The target is an RNA polymerase sigma-70 region 2 domain-containing protein from an unclassified Asticcacaulis.

Target sequence: MPAIRLETDIATAKSSGRSVDALDILIARVAAGERPALTAIYHLMAGKMLALLLDVTPDRAAAEGVITATFVAIWRRAEDFQTFPGTASDWLFSILRDEAVTALGSLDALLPAHPRLRH

Starting nanobody, numbered sequentially along the chain: DVQLVESGGGLVHPGGSLRLSCAASGRTISDYLVGWFRQAPGKDREFVAAIIWIGGRTYYADSVQGRFTISRDNDKNSVYLQMNSLKPEDTAVYYCAAIRIDDQRQDFDDMDYWGRGTQVTVSS

A model of the two together, with the target as the first chain:
Amino acid sequence: MPAIRLETDIATAKSSGRSVDALDILIARVAAGERPALTAIYHLMAGKMLALLLDVTPDRAAAEGVITATFVAIWRRAEDFQTFPGTASDWLFSILRDEAVTALGSLDALLPAHPRLRH
Amino acid sequence: DVQLVESGGGLVHPGGSLRLSCAASGRTISDYLVGWFRQAPGKDREFVAAIIWIGGRTYYADSVQGRFTISRDNDKNSVYLQMNSLKPEDTAVYYCAAIRIDDQRQDFDDMDYWGRGTQVTVSS
Repeated sequence: MPAIRLETDIATAKSSGRSVDALDILIARVAAGERPALTAIYHLMAGKMLALLLDVTPDRAAAEGVITATFVAIWRRAEDFQTFPGTASDWLFSILRDEAVTALGSLDALLPAHPRLRH
Repeated sequence: DVQLVESGGGLVHPGGSLRLSCAASGRTISDYLVGWFRQAPGKDREFVAAIIWIGGRTYYADSVQGRFTISRDNDKNSVYLQMNSLKPEDTAVYYCAAIRIDDQRQDFDDMDYWGRGTQVTVSS
């Protein structure tokens, strides 16, 4: 097919691989003040976050406290995500890391097992 | 329905700048993903940049990252593409496009509304 490939061009454009992830949309709605969006992020992410925290501390109450602090920070900082250069997942776990360091101290001794918590 | 009208295209020398505008009418576009696409002669249409209207998060193709900036003006119901450091390979018809978003994944290739395009030519 020669250079006039309108239908093929449309199909090729559809395969660009660029998309807006559900987490991106949810964080944008949190930034706009929509509280149900924060609840949705919690349902998607809190289990993964807890699992990571329990690998670096046996204290479940402390881990749950870090998750609470993380979601308070997500609510307060969602505007910052809108210009953040990484993925939504990268941003969410960066907040988790900040709160874990604040509450649990340095994670350096345990970080080789959990690269998302490094830095 | 949303109607999109592009403007600001033209002829510019390499290294120059242009600012494209996309005026939306028919309704407020607060629930929309709005983007810019381009198609050069003999090439496939390609994604350039997009913005989630609510929250303002932006996305860029690798080929324009650092040179182009997408922005919005809520009062004018408009989206802009500031194009700096223009190169001959940026020559194309530029299209504004939009789709209403929900909490699901949204592919940039699945836009519902398209403008008629504005020509950008980068030449000596």

All structures and outcomes here come from computation, and none were measured in an experiment.

The first candidate combined R57F in the binder's CDR2 with Q106N in CDR3. R57 hydrogen-bonded to the backbone of the target's F81, F84 and G86 and leaned on F81 and Q82, while Q106 made a main-chain hydrogen bond with target V20. Against the starting design, the initial reference, the pair was computed to be strongly unfavorable. No reliable binding mode emerged. Phenylalanine cannot replace arginine's hydrogen bonds, a plausible cause, though Q106N may have contributed.

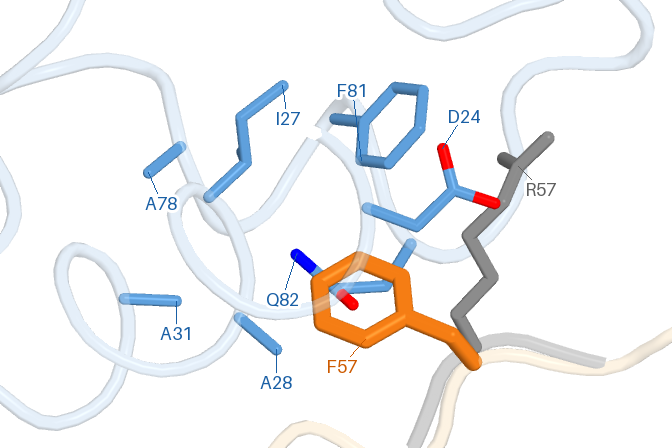
R57F overlaid on the earlier pose near target D24, F81 and Q82, with the old side chain gray, the new one orange and target residues blue. Only one of the repeated predictions is pictured each time, with dashes for its possible hydrogen bonds; the description keeps to bonds found in a majority of the models.

Next came T58G, D102G and F108L. T58 grazed the target's Q82, D102 grazed I25 and R29, and F108 covered R18, S19 and V20 while bonding backbone to backbone with R18. The computed effect was very unfavorable, leaving the binder's placement uncertain. The new glycines may have loosened their loops, but no single change could be blamed.

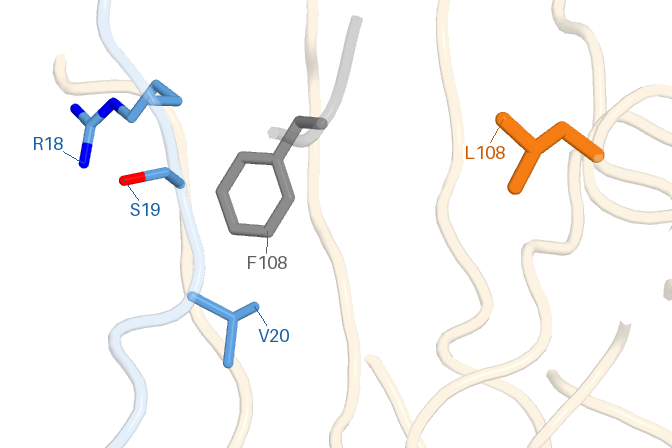
F108L overlaid on the earlier pose, beside target R18, S19 and V20.

L33N altered a CDR1 residue resting on the target's V20, and D102R reversed a charge at the edge of target I25 and R29. This candidate was computed to be highly unfavorable and could not be placed with confidence. Asparagine is a poor partner for valine, and an arginine might be repelled by R29, so either could have hurt.

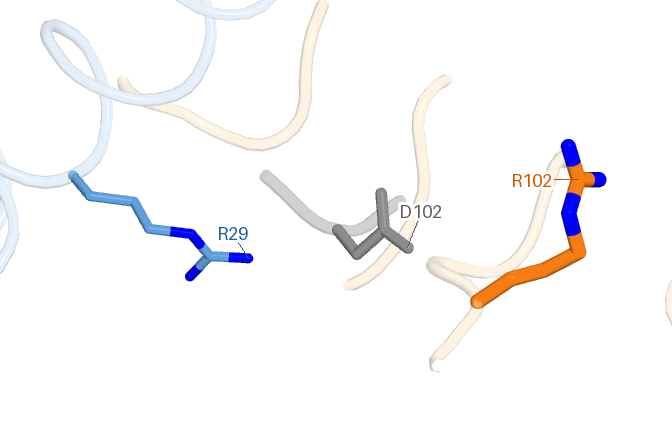
D102R overlaid on the earlier pose, near target R29.

G55A added a methyl group to a CDR2 glycine that only brushed the target's Q82. It was computed to be favorable, and this candidate became the reference. A55 settled against target A28 and Q82, and binder D31 gained a salt bridge with target R29. The methyl probably filled a small gap and may have steadied the loop.

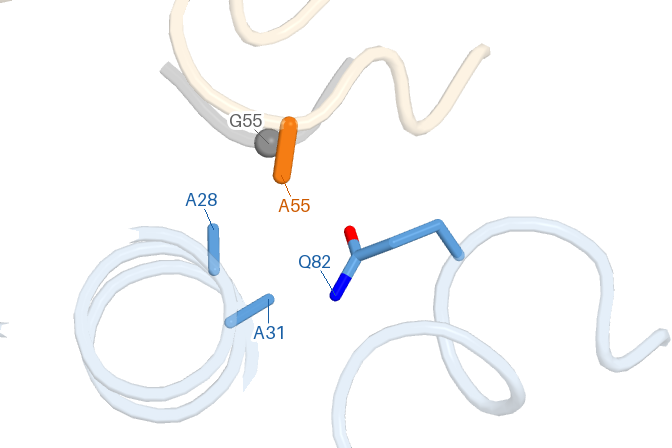
G55A with target A28, A31 and Q82.

R105T shortened a CDR3 side chain that lay against the target's S19 and hydrogen-bonded to it. The change was computed to be strongly unfavorable, with no dependable model of the complex. In this setting, threonine apparently could not make up for the arginine's contacts.

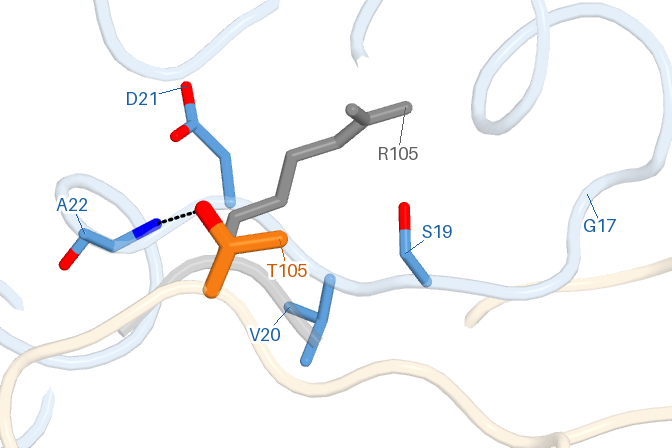
R105T with target S19, V20, D21 and A22.

The following candidate paired R105T, again replacing the partner of target S19, with I101L. I101 sat against the target's I25 and hydrogen-bonded to R29 through its backbone. The result was again computed to be very unfavorable, and the binding mode remained unresolved. Since R105T had done the same alone, this said little about leucine.

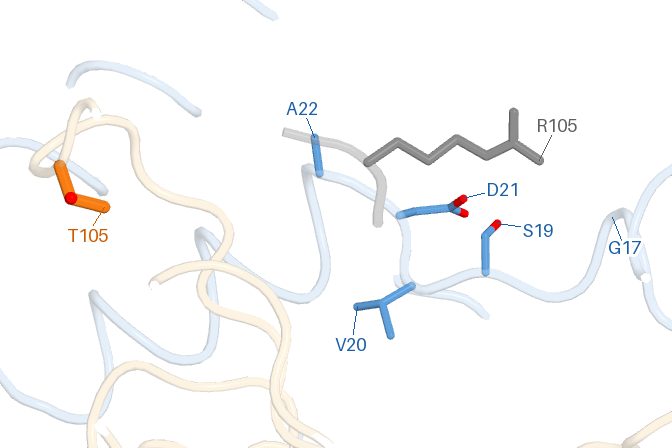
R105T overlaid on the earlier pose, near target S19, D21 and A22.

R105T was then joined by S30R and Q106V. S30 in CDR1 had no consistent partner, R105 engaged the target's S19, and Q106 held target V20 through the main chain. Together they were computed to be favorable, and all three entered the reference. R30 formed a salt bridge with target E34, while V106 kept the bond to V20. T105 now lay against target D21, hydrogen-bonding to it and to the backbone of A22. Threonine's value evidently depended on its companions. The new charge pair may have anchored the binder, or the branched valine may have favored an extended backbone next to T105.

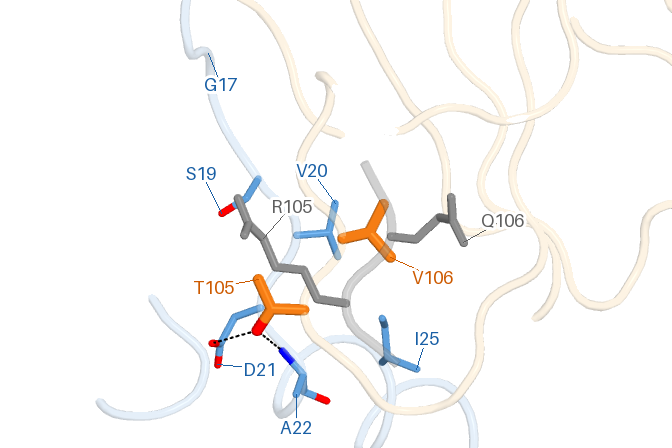
R105T and Q106V with target S19, V20, D21 and A22.

F108L returned alone, replacing the ring that covered the target's R18, S19 and V20. It was computed to be roughly neutral and was not kept. Leucine retained the packing and backbone bond with R18 but lost touch with S19 and V20. The ring thus seemed dispensable, at least in this reference.

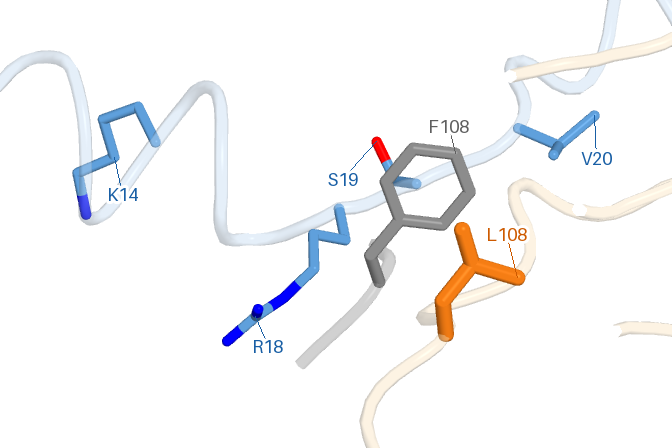
F108L with target R18, S19 and V20.

Another candidate carried I52L, A55G and I101V. In CDR2, I52 touched the target's V20, D24 and A28, and A55 touched A28 and Q82, while I101 in CDR3 met I25 and R29. The set was computed to be neither favorable nor unfavorable overall, so the reference stayed. The binder shifted, with L52 moving onto target I25 and G55 barely reaching its former partners, while V101 kept the isoleucine's contacts. The new arrangement may have offset the lost packing.

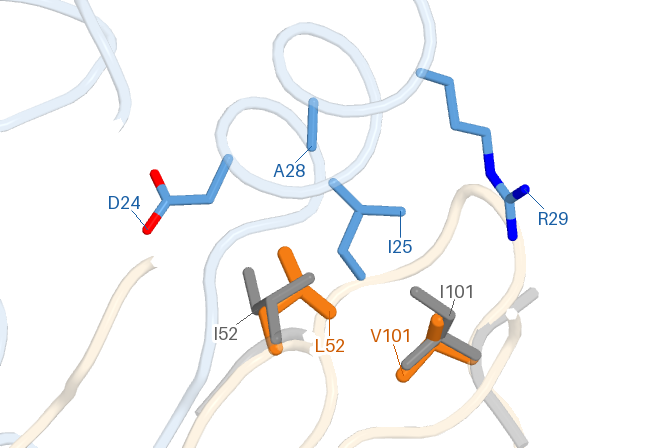
I52L and I101V near target D24, I25, A28 and R29, with the old binder overlaid on the new pose.

R30W, R57K and V106Q were tried together. R30 paired with the target's E34, and V106 bonded to V20. R57 held the backbone of target F81, F84 and G86 and by now also formed a salt bridge with D24. This combination was computed to be markedly unfavorable and yielded no trustworthy complex. Tryptophan cannot form a salt bridge, and lysine offers fewer hydrogen bonds than arginine. Restoring glutamine may also have removed support for T105.

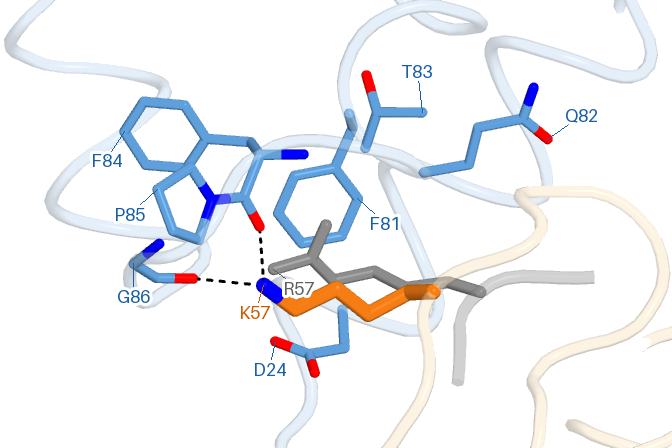
R57K with target D24, F81, F84 and G86.

W53F changed a CDR2 residue with no lasting target contact, and I101L changed the one beside the target's I25 and R29. The pair was computed to be favorable and became the new reference. F53 also had no stable partner, and L101 kept both the I25 packing and the backbone bond to R29. The contacts did not explain the gain or show which change produced it.

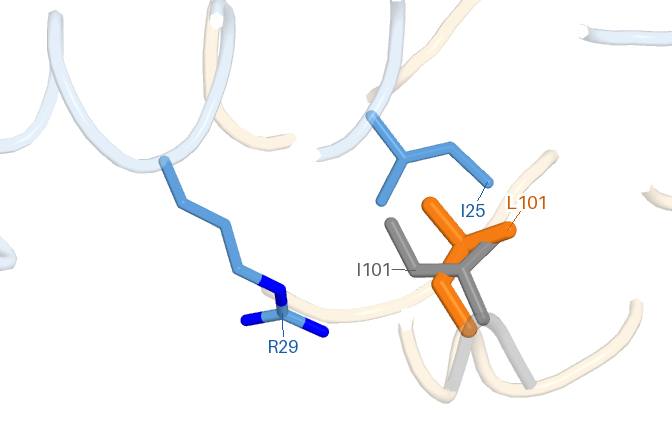
I101L with target I25 and R29.

R57K and Y59W altered both of the binder's polar links to the target's D24. R57 also gripped the backbone of target F81, F84 and G86, and Y59 rested on V20. The computed outcome was strongly unfavorable. K57 still reached F81 and F84 but lost D24 and G86, and W59 kept only V20. Binder I52 parted from target V20 and I25, and A55 traded packing on Q82 for a backbone hydrogen bond. Leaving D24 without its polar partners was a likely cost.

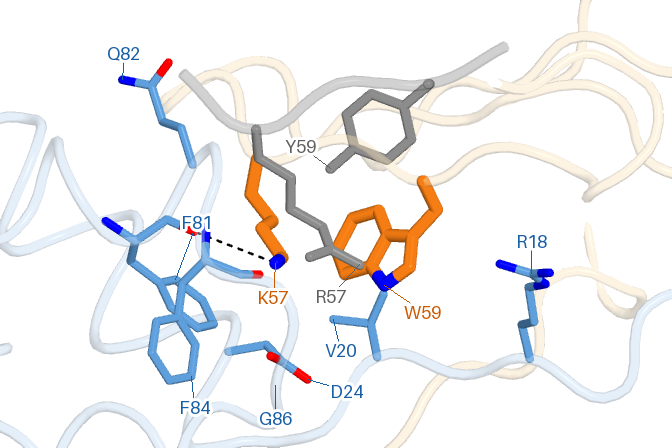
R57K and Y59W with target V20, D24, F81, F84 and G86.

Y59F removed the hydroxyl that bonded to the target's D24 from a ring lying on V20. It came with D109E, at a CDR3 position without regular target contact. These changes were computed to be very unfavorable. F59 touched both V20 and D24 but made no hydrogen bond, and E109 found no partner. The hydroxyl was the likelier loss, since a carboxylate is costly to cover without a donor, though Y59F was not tested alone.

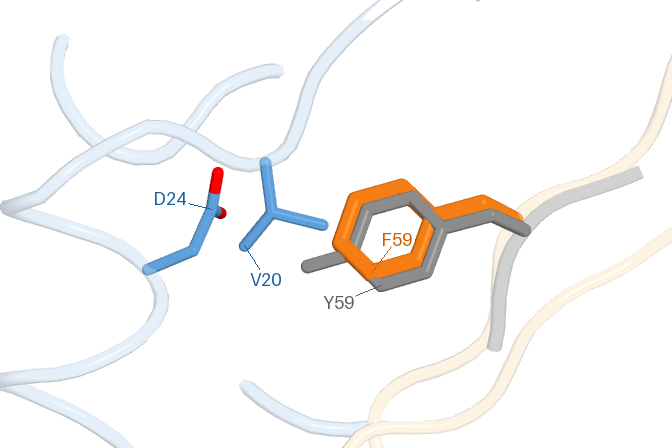
Y59F with target V20 and D24.

T105F put an aromatic ring where threonine touched the target's D21 and bonded to the backbone of A22. It was computed to be highly unfavorable. F105 lay against target I10 and S19 instead. Farther away, binder I52 lost target V20 and I25, and R57 lost its salt bridge with D24. A bulky group unable to hydrogen-bond seemed to disturb the wider interface.

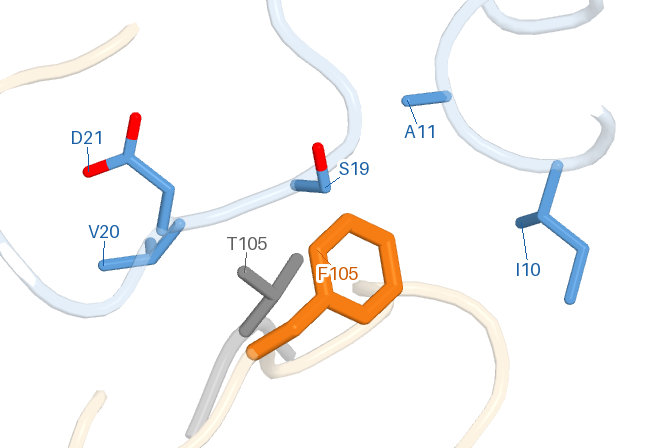
T105F near target I10, S19 and D21, with the old binder overlaid on the new pose.

G56D added an acid at a CDR2 glycine with no steady partner, while F108W enlarged the ring over the target's R18, S19 and V20. Their joint effect was computed to be strongly unfavorable. W108 preserved the phenylalanine's contacts, D56 only skimmed target Q82, and binder I54 came off target A28. This hinted that the CDR2 turn needed glycine's flexibility, although the larger ring could not be ruled out.

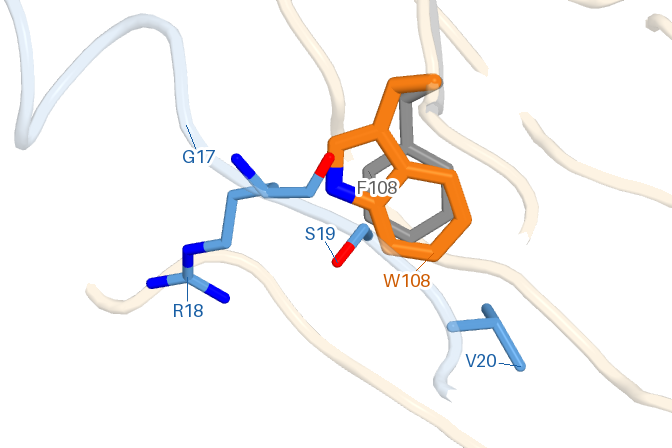
F108W with target R18, S19 and V20.

V106T swapped a methyl for a hydroxyl on the residue whose main chain bonded to the target's V20. The change was computed to be unfavorable. That bond survived, but binder I52 lost contact with target I25. As the side chains are similar in shape, valine's nonpolar character probably mattered.

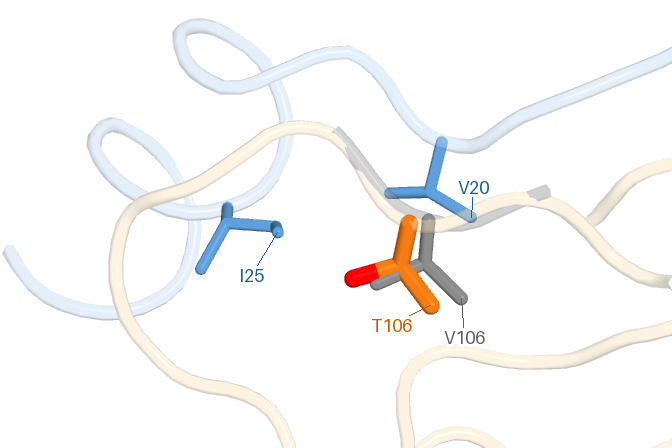
V106T near target V20 and I25, with the old binder overlaid on the new pose.

The best design overall was the reference carrying S30R, W53F, G55A, I101L, R105T and Q106V. It was computed to be far more favorable than the start, with a confidently predicted interface.

Final sequence: DVQLVESGGGLVHPGGSLRLSCAASGRTIRDYLVGWFRQAPGKDREFVAAIIFIAGRTYYADSVQGRFTISRDNDKNSVYLQMNSLKPEDTAVYYCAAIRLDDQTVDFDDMDYWGRGTQVTVSS

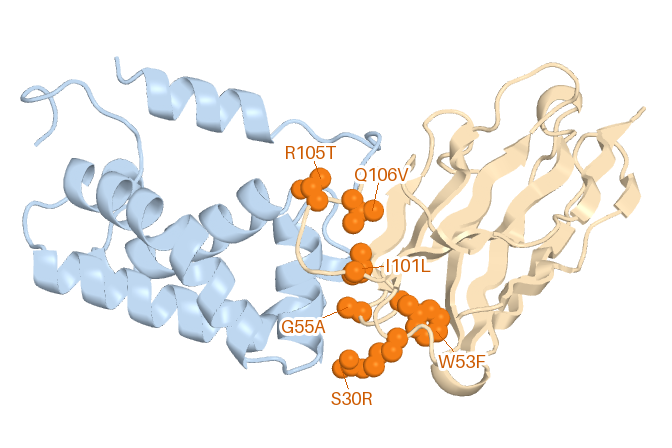
The final complex, with the target pale blue, the binder pale orange and the changed side chains as orange spheres.

For this target, the predictions favor a nonpolar center bordered by specific polar contacts. Binder L33, I52, I54, A55 and L101 supply aliphatic packing on target V20, I25, A28 and A32. Arginine at binder position 57 and tyrosine at 59 satisfy target D24, and the arginine also holds the backbone of F81, F84 and G86. Binder D31 and D103 pair with target R29, and binder R30 with target E34.

In CDR3, the main chain at 106 and 108 bonds to target V20 and R18. Valine is preferred to threonine at 106, while 108 accepts phenylalanine or leucine. Threonine at 105 suits target D21 and A22, but it was favored only alongside R30 and V106.

The predictions argue against a bulky aromatic at 105 and, less directly because those changes came in groups, against replacing R57, losing the Y59 hydroxyl or giving up the glycine at 56.